A glutamate on a strand of an FHA domain-containing protein from Nocardioides lay at the centre of the site examined here, flanked by a threonine on one side and a tyrosine and a proline on the other. This protein was the target, and the binder was a nanobody (VHH). All structures, and every judgement of whether a change strengthened, weakened or preserved binding, were computed rather than measured.

Target sequence: MSALVVEVDGRVLRLEGKQVYRIGRAIEADVVLTAGSVSRQHAELQASDYGWVLVDNGSQFGTYVDDERVTEYPIERRVTVRCGPPAPGATLAIIPAEEYDVAAATPVAPAAPPATASSPAAPSYVV

Starting nanobody: QVQLVESGGGLVQAGGSLRLSCAASGRTSDIRYMAWFRQAPGKEREFVAAVSFLGNTNYADSVKGRFTISRDNAKNTVFLQMNSLKPEDTAVYYCAAAERYVDAYSESSYDYWGQGTQVTVSS

Folding the sequences together gives this model.
Amino acid sequence: MSALVVEVDGRVLRLEGKQVYRIGRAIEADVVLTAGSVSRQHAELQASDYGWVLVDNGSQFGTYVDDERVTEYPIERRVTVRCGPPAPGATLAIIPAEEYDVAAATPVAPAAPPATASSPAAPSYVV
Amino acid sequence: QVQLVESGGGLVQAGGSLRLSCAASGRTSDIRYMAWFRQAPGKEREFVAAVSFLGNTNYADSVKGRFTISRDNAKNTVFLQMNSLKPEDTAVYYCAAAERYVDAYSESSYDYWGQGTQVTVSS
């Protein structure tokens, strides 16, 4: 099972080597959230035959994607998740590491020189 | 459009077992959850169990350990095995289906509903 990347509070966490990652206020969680409305064992990321799945563990105030409460949600691409009520809940992004690593490997275009008619450049895609 | 048909209801003595089935037909490729709800006379309809197409299950506390929900993907059929039945389980049981990953416990999450099947548990 591939790794996951979590963006939270301006930090980037890389989760690898486990089949289950715990999300919550408990200090032993793999992703520790500090907002008081977050349950100690709020949610988990679970490996499945279909990839990673976010699963709410019966949290008191819920887990949300696009402001809609979910009981589970497949992580097929970058998803923004809110744990707890809108303000003051905790928001994080969960990204498959393959997607994150492809985006990080994409060359940053240099500052544009004055336009000369460049050949149309097909974007390079690195595997 | 999805059509849901329940079967397997009936009369059973307390302590007995029944197995409900719900067959989905029509445009079923977008279904993400199937669930059972029940409504006793004079009460609001309540959640019983749900199974997602990712394989996760959820149960109401009142049935946990006694009821098992399962799914047969090849036939788009969901089952509810009800063991150790009590008179309090007497209700019309409804099958429901949702097309999005949503709150599995909420009645408002489900887009399609069957007509219901009666389960009566005699003491």

Residues were numbered sequentially along each chain, without an antibody numbering scheme. In the starting model, target Glu72 received hydrogen bonds from binder Ser52 and Asn56 in CDR2 and lay against Tyr33 in CDR1. Binder Leu54 and Tyr101 covered a largely nonpolar surface around target Pro74. Binder residues 102 to 104, in CDR3, made backbone hydrogen bonds to the target loop bearing Arg69 and Thr71, and binder Arg100 formed a salt bridge with target Glu68. Each variant was made from, and compared with, the best design so far, termed the incumbent.

The predicted interaction between the target and the p.Tyr101Ser variant suffered greatly. The CDR3 tyrosine had rested against target Glu72, Tyr73 and Pro74, whereas serine only grazed Glu72. Binder Tyr33 and Tyr105 gained contacts with target Thr71, but the salt bridge from binder Arg100 was lost. Serine was probably too small to cover the surface that the ring had buried. The starting design remained the incumbent.

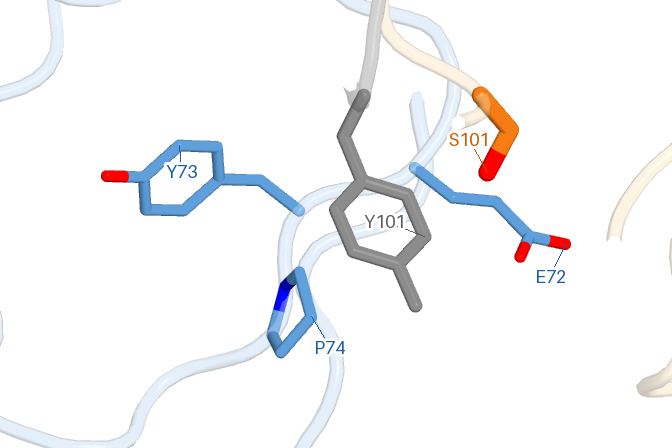
The p.Tyr101Ser change beside target Glu72, Tyr73 and Pro74, with the old side chain in gray, the new one in orange and target residues in blue. Each close-up shows one of several predicted models, with close polar atoms joined by dashes; the text follows the consensus of the predictions, so the two can differ.

The binder was altered by p.Asp103Arg, and its modelled grip on the target was thereby loosened severely. The CDR3 aspartate had lain against target Arg69 and shared a backbone hydrogen bond with it, while the new arginine could not be placed reliably. Repulsion between neighbouring positive charges was a plausible cause, although no dependable geometry supported it. The change was discarded.

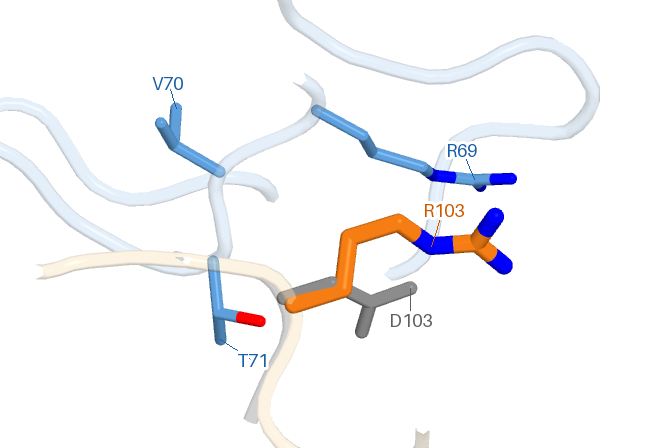
The p.Asp103Arg variant laid onto the earlier design's pose, near target Arg69, Val70 and Thr71.

When introduced into the binder, p.Tyr101Trp improved predicted binding. Tryptophan met the same target residues as tyrosine had: Glu72, Tyr73 and Pro74. Its broader ring system presumably covered this stretch of strand more fully, a reading consistent with the poor result for serine. This variant became the incumbent.

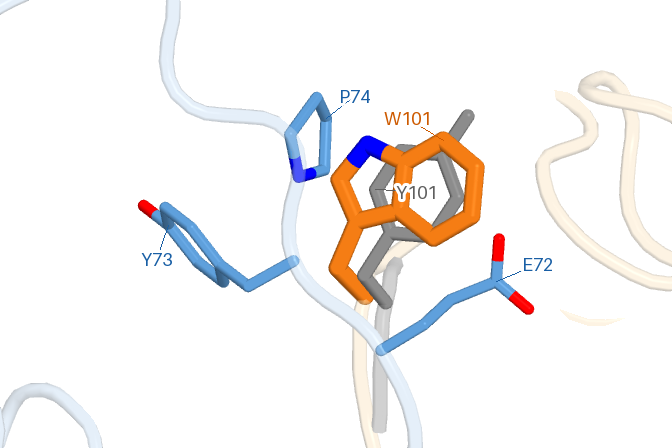
The p.Tyr101Trp change beside target Glu72, Tyr73 and Pro74.

Applied to the incumbent, p.Leu54Phe was predicted to be beneficial for binding. In that background the CDR2 leucine touched target Tyr50 and Val53, and phenylalanine kept both while also reaching Pro74. A flat aromatic ring appeared well suited to this patch of aromatic and aliphatic side chains. The change was carried forward alongside Trp101.

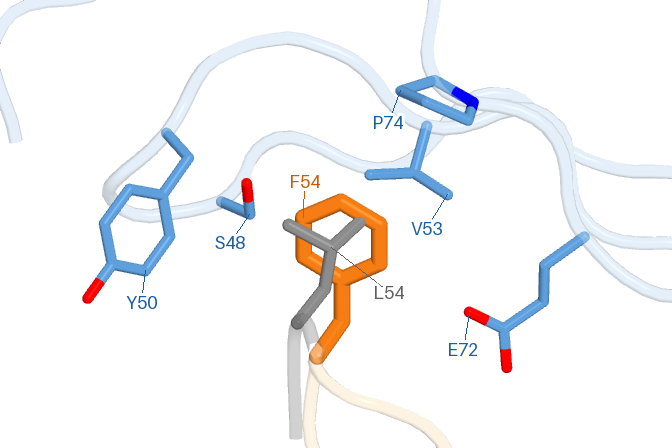
The p.Leu54Phe change among target Ser48, Tyr50, Val53, Glu72 and Pro74.

The computed interaction between the target and the p.Phe54Trp variant deteriorated sharply. Both side chains contacted target Tyr50, Val53 and Pro74, so the contacts did not explain the loss. The patch may have had a size or shape limit, with leucine underfilling it and tryptophan exceeding it. Phe54 was retained.

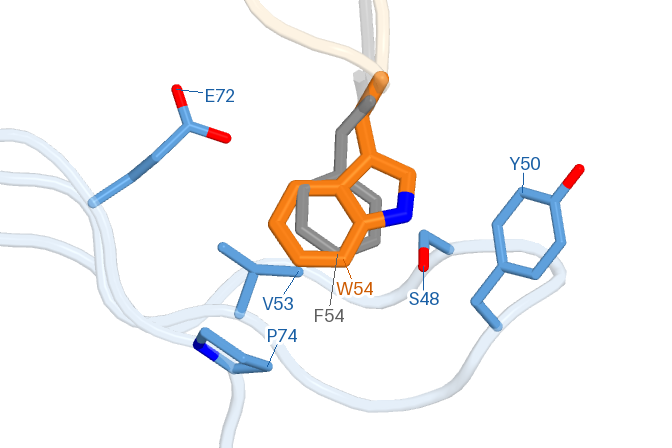
The p.Phe54Trp change among target Ser48, Tyr50, Val53, Glu72 and Pro74.

Altering the binder by p.Ser52Asn greatly loosened its predicted grip. Asparagine preserved the hydrogen bond from this CDR2 position to target Glu72, and binder Tyr33 gained one to the same residue, but binder Asn56 no longer packed against it. The larger amide may have disturbed the close arrangement around the glutamate. The incumbent was unchanged.

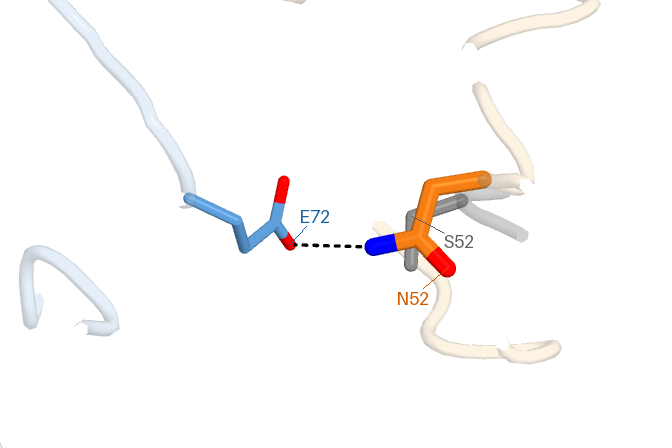
The p.Ser52Asn change beside target Glu72.

When introduced into CDR3, p.Ala104Val impaired modelled binding. Like alanine, valine lay against target Thr71 and hydrogen-bonded to it through the backbone. The contacts therefore offered no explanation, although extra bulk could have been awkward where the two chains ran so close together. Ala104 was kept.

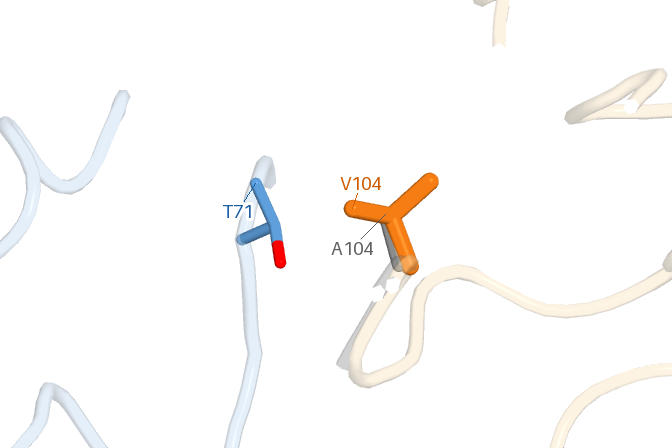
The p.Ala104Val change beside target Thr71.

Applied to the incumbent, p.Ser52Leu was predicted to be highly detrimental. The serine hydrogen bond to target Glu72 gave way to packing against target Thr71 and Glu72. Binder Phe53 and Phe54 gained backbone hydrogen bonds to the glutamate, and Phe54 also leaned on it, but binder Asn56 and Trp101 lost their packing there and the Arg100 salt bridge disappeared. A larger, nonpolar side chain seemed to force an unfavourable rearrangement around the carboxylate. The change was not adopted.

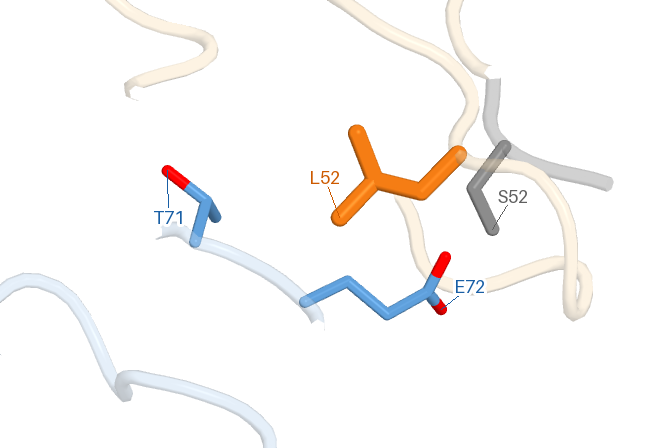
The p.Ser52Leu change beside target Thr71 and Glu72.

The predicted interaction between the target and the p.Ala98Leu variant benefited. Neither residue at this position, near the start of CDR3, made a persistent contact with the target, so direct contacts did not account for the gain. Leucine might have supported the loop from within the nanobody, but this remained conjecture. Leu98 joined Phe54 and Trp101 in the incumbent.

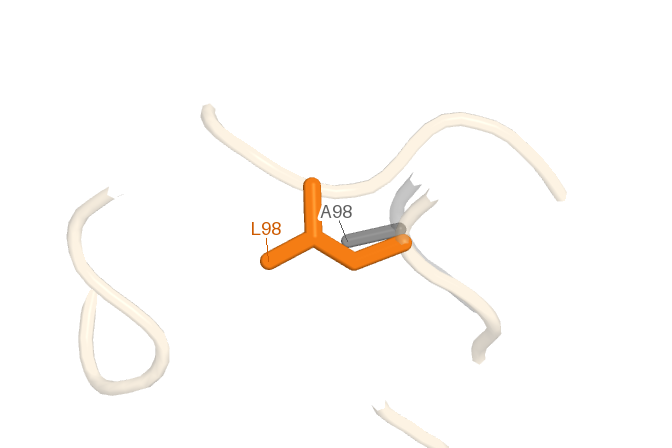
The p.Ala98Leu change, with no target residue close enough to be drawn.

The binder was altered by p.Phe53Leu, and its computed grip stayed about as it was. The CDR2 phenylalanine had touched target Tyr50, whereas leucine found no lasting partner, and the hydrogen bond from binder Asn56 to target Gln46 was also lost. These contacts apparently contributed little. With no advantage to the change, Phe53 stayed.

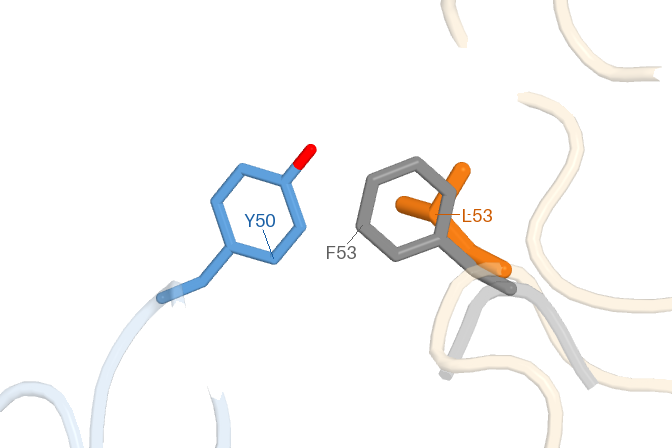
The p.Phe53Leu change beside target Tyr50.

When introduced into CDR1, p.Tyr33Phe had no appreciable effect on predicted binding. Removing the hydroxyl eliminated a hydrogen bond to the backbone of target Glu72, but the ring still lay against that residue and now also met target Thr71. The bond was either dispensable or offset by the added packing. The incumbent kept Tyr33.

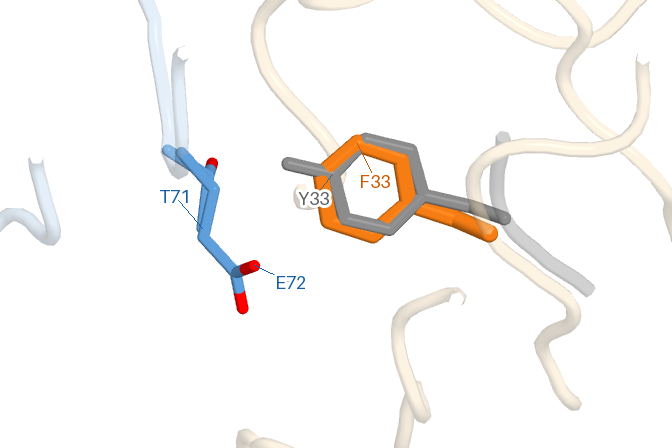
The p.Tyr33Phe change beside target Thr71 and Glu72.

Applied to the incumbent, p.Ala104Leu was predicted to be detrimental to binding. Leucine maintained the packing and backbone hydrogen bond with target Thr71, but binder Val102 lost its own backbone bond to that threonine. Together with the valine result, this suggested that side chains larger than alanine hindered the close approach of CDR3. The variant was set aside.

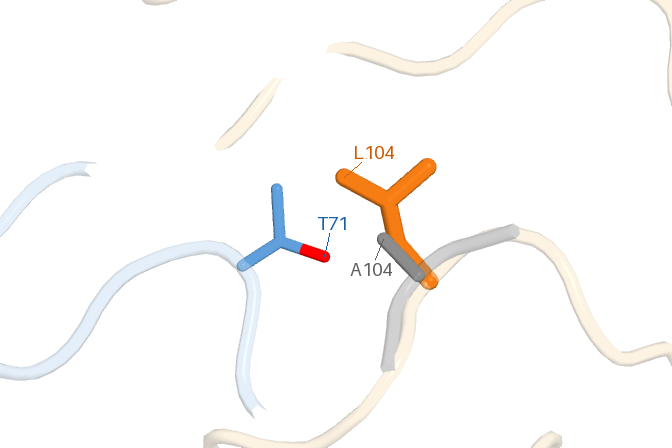
The p.Ala104Leu change beside target Thr71.

The modelled interaction between the target and the p.Tyr105Phe variant was essentially unaffected. Both rings at this CDR3 position made only glancing contact with target Thr71, so the hydroxyl probably had little role at the interface. Tyr105 was left in place.

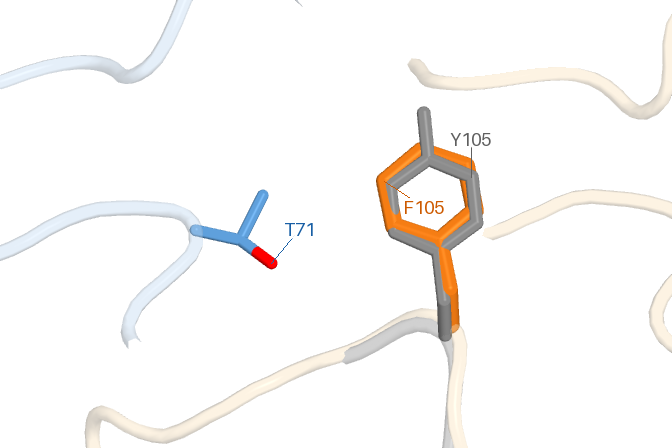
The p.Tyr105Phe change beside target Thr71.

Altering the binder by p.Trp101Tyr, which restored the starting residue, loosened its predicted grip. Tyrosine still covered target Glu72, Tyr73 and Pro74, although binder Asn56 ceased to pack against the glutamate. The preference for the larger ring thus persisted with Phe54 and Leu98 present, and Trp101 was retained.

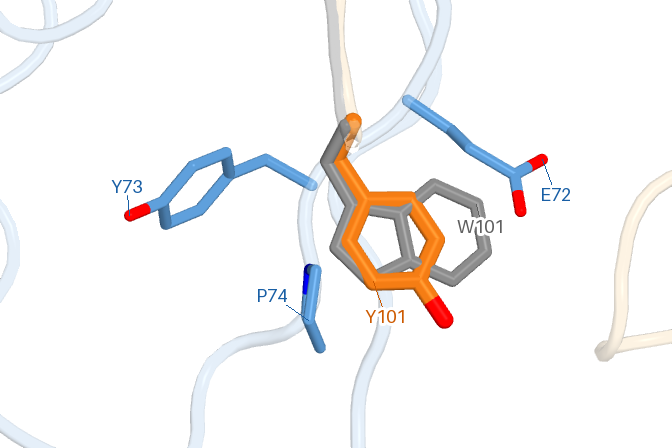
The p.Trp101Tyr change beside target Glu72, Tyr73 and Pro74.

When introduced into the binder, p.Tyr33Arg severely impaired computed binding. Arginine formed a salt bridge with target Glu72 in place of the tyrosine's packing and its hydrogen bond to the target backbone. Binder Asp103 gained a hydrogen bond to target Thr71, while binder Val102 lost its backbone pairing there. Since phenylalanine had been tolerated, the charge pair probably failed to compensate for the missing ring and the disturbed pairing. The incumbent stood.

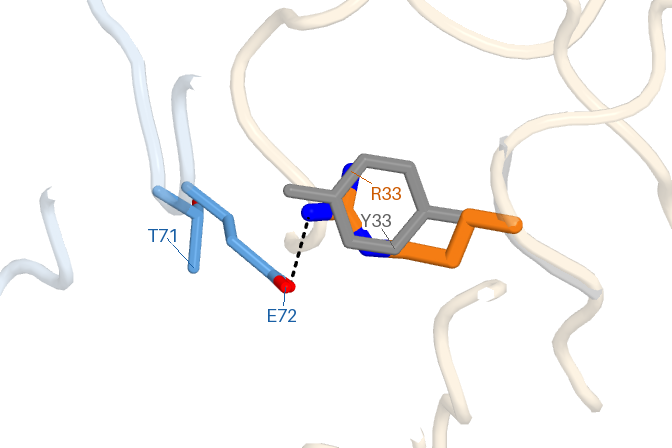
The p.Tyr33Arg change beside target Thr71 and Glu72.

Applied to the incumbent, p.Ser52Arg was predicted to be strongly detrimental. Serine had hydrogen-bonded to target Glu72, whereas the model gave no trustworthy placement for arginine, leaving its contacts unknown. As with asparagine and leucine, excess size was a likely cause, here despite a complementary charge. Ser52 was kept.

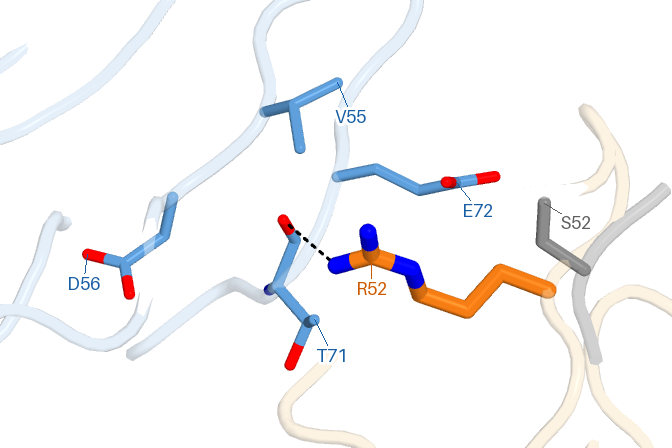
The p.Ser52Arg variant laid onto the earlier design's pose, near target Val55, Asp56, Thr71 and Glu72.

The best design overall was p.Leu54Phe + p.Ala98Leu + p.Tyr101Trp. It was predicted to bind far better than the starting nanobody, and its interface was modelled with confidence.

Final nanobody: QVQLVESGGGLVQAGGSLRLSCAASGRTSDIRYMAWFRQAPGKEREFVAAVSFFGNTNYADSVKGRFTISRDNAKNTVFLQMNSLKPEDTAVYYCAALERWVDAYSESSYDYWGQGTQVTVSS

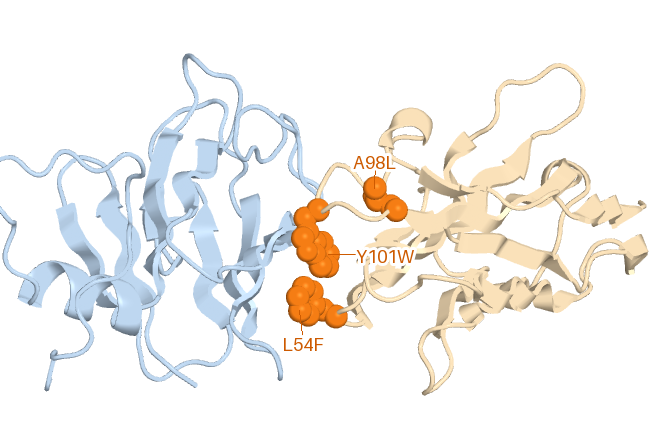
The whole final complex, with the target in pale blue, the binder in pale orange and the side chains that differ from the start as orange spheres.

Taken together, the predictions favoured aromatic side chains of matched size around target Pro74. Tryptophan was the best residue tried at binder position 101, over target Glu72, Tyr73 and Pro74, and phenylalanine was the best at position 54, over target Tyr50, Val53 and Pro74. Target Glu72 was best served by a small hydrogen-bonding serine at binder position 52 and an aromatic ring at position 33, with the unvaried binder Asn56 bonding to both target Glu72 and Gln46. Along the target loop, the models favoured backbone hydrogen bonds from binder Val102, Asp103 and a compact Ala104. Leucine was preferred at binder position 98 without a steady target contact, positions 53 and 105 tolerated the changes tried, and the initial salt bridge from binder Arg100 was absent from the final interface.

The predictions argued against shrinking binder position 101, enlarging position 54 to tryptophan, or adding bulk at positions 52 and 104. They also disfavoured arginine at binder positions 33, 52 and 103, even where it paired with the central glutamate. At this site, modelled binding appeared to depend more on close fit and intact backbone pairing than on added charge pairs.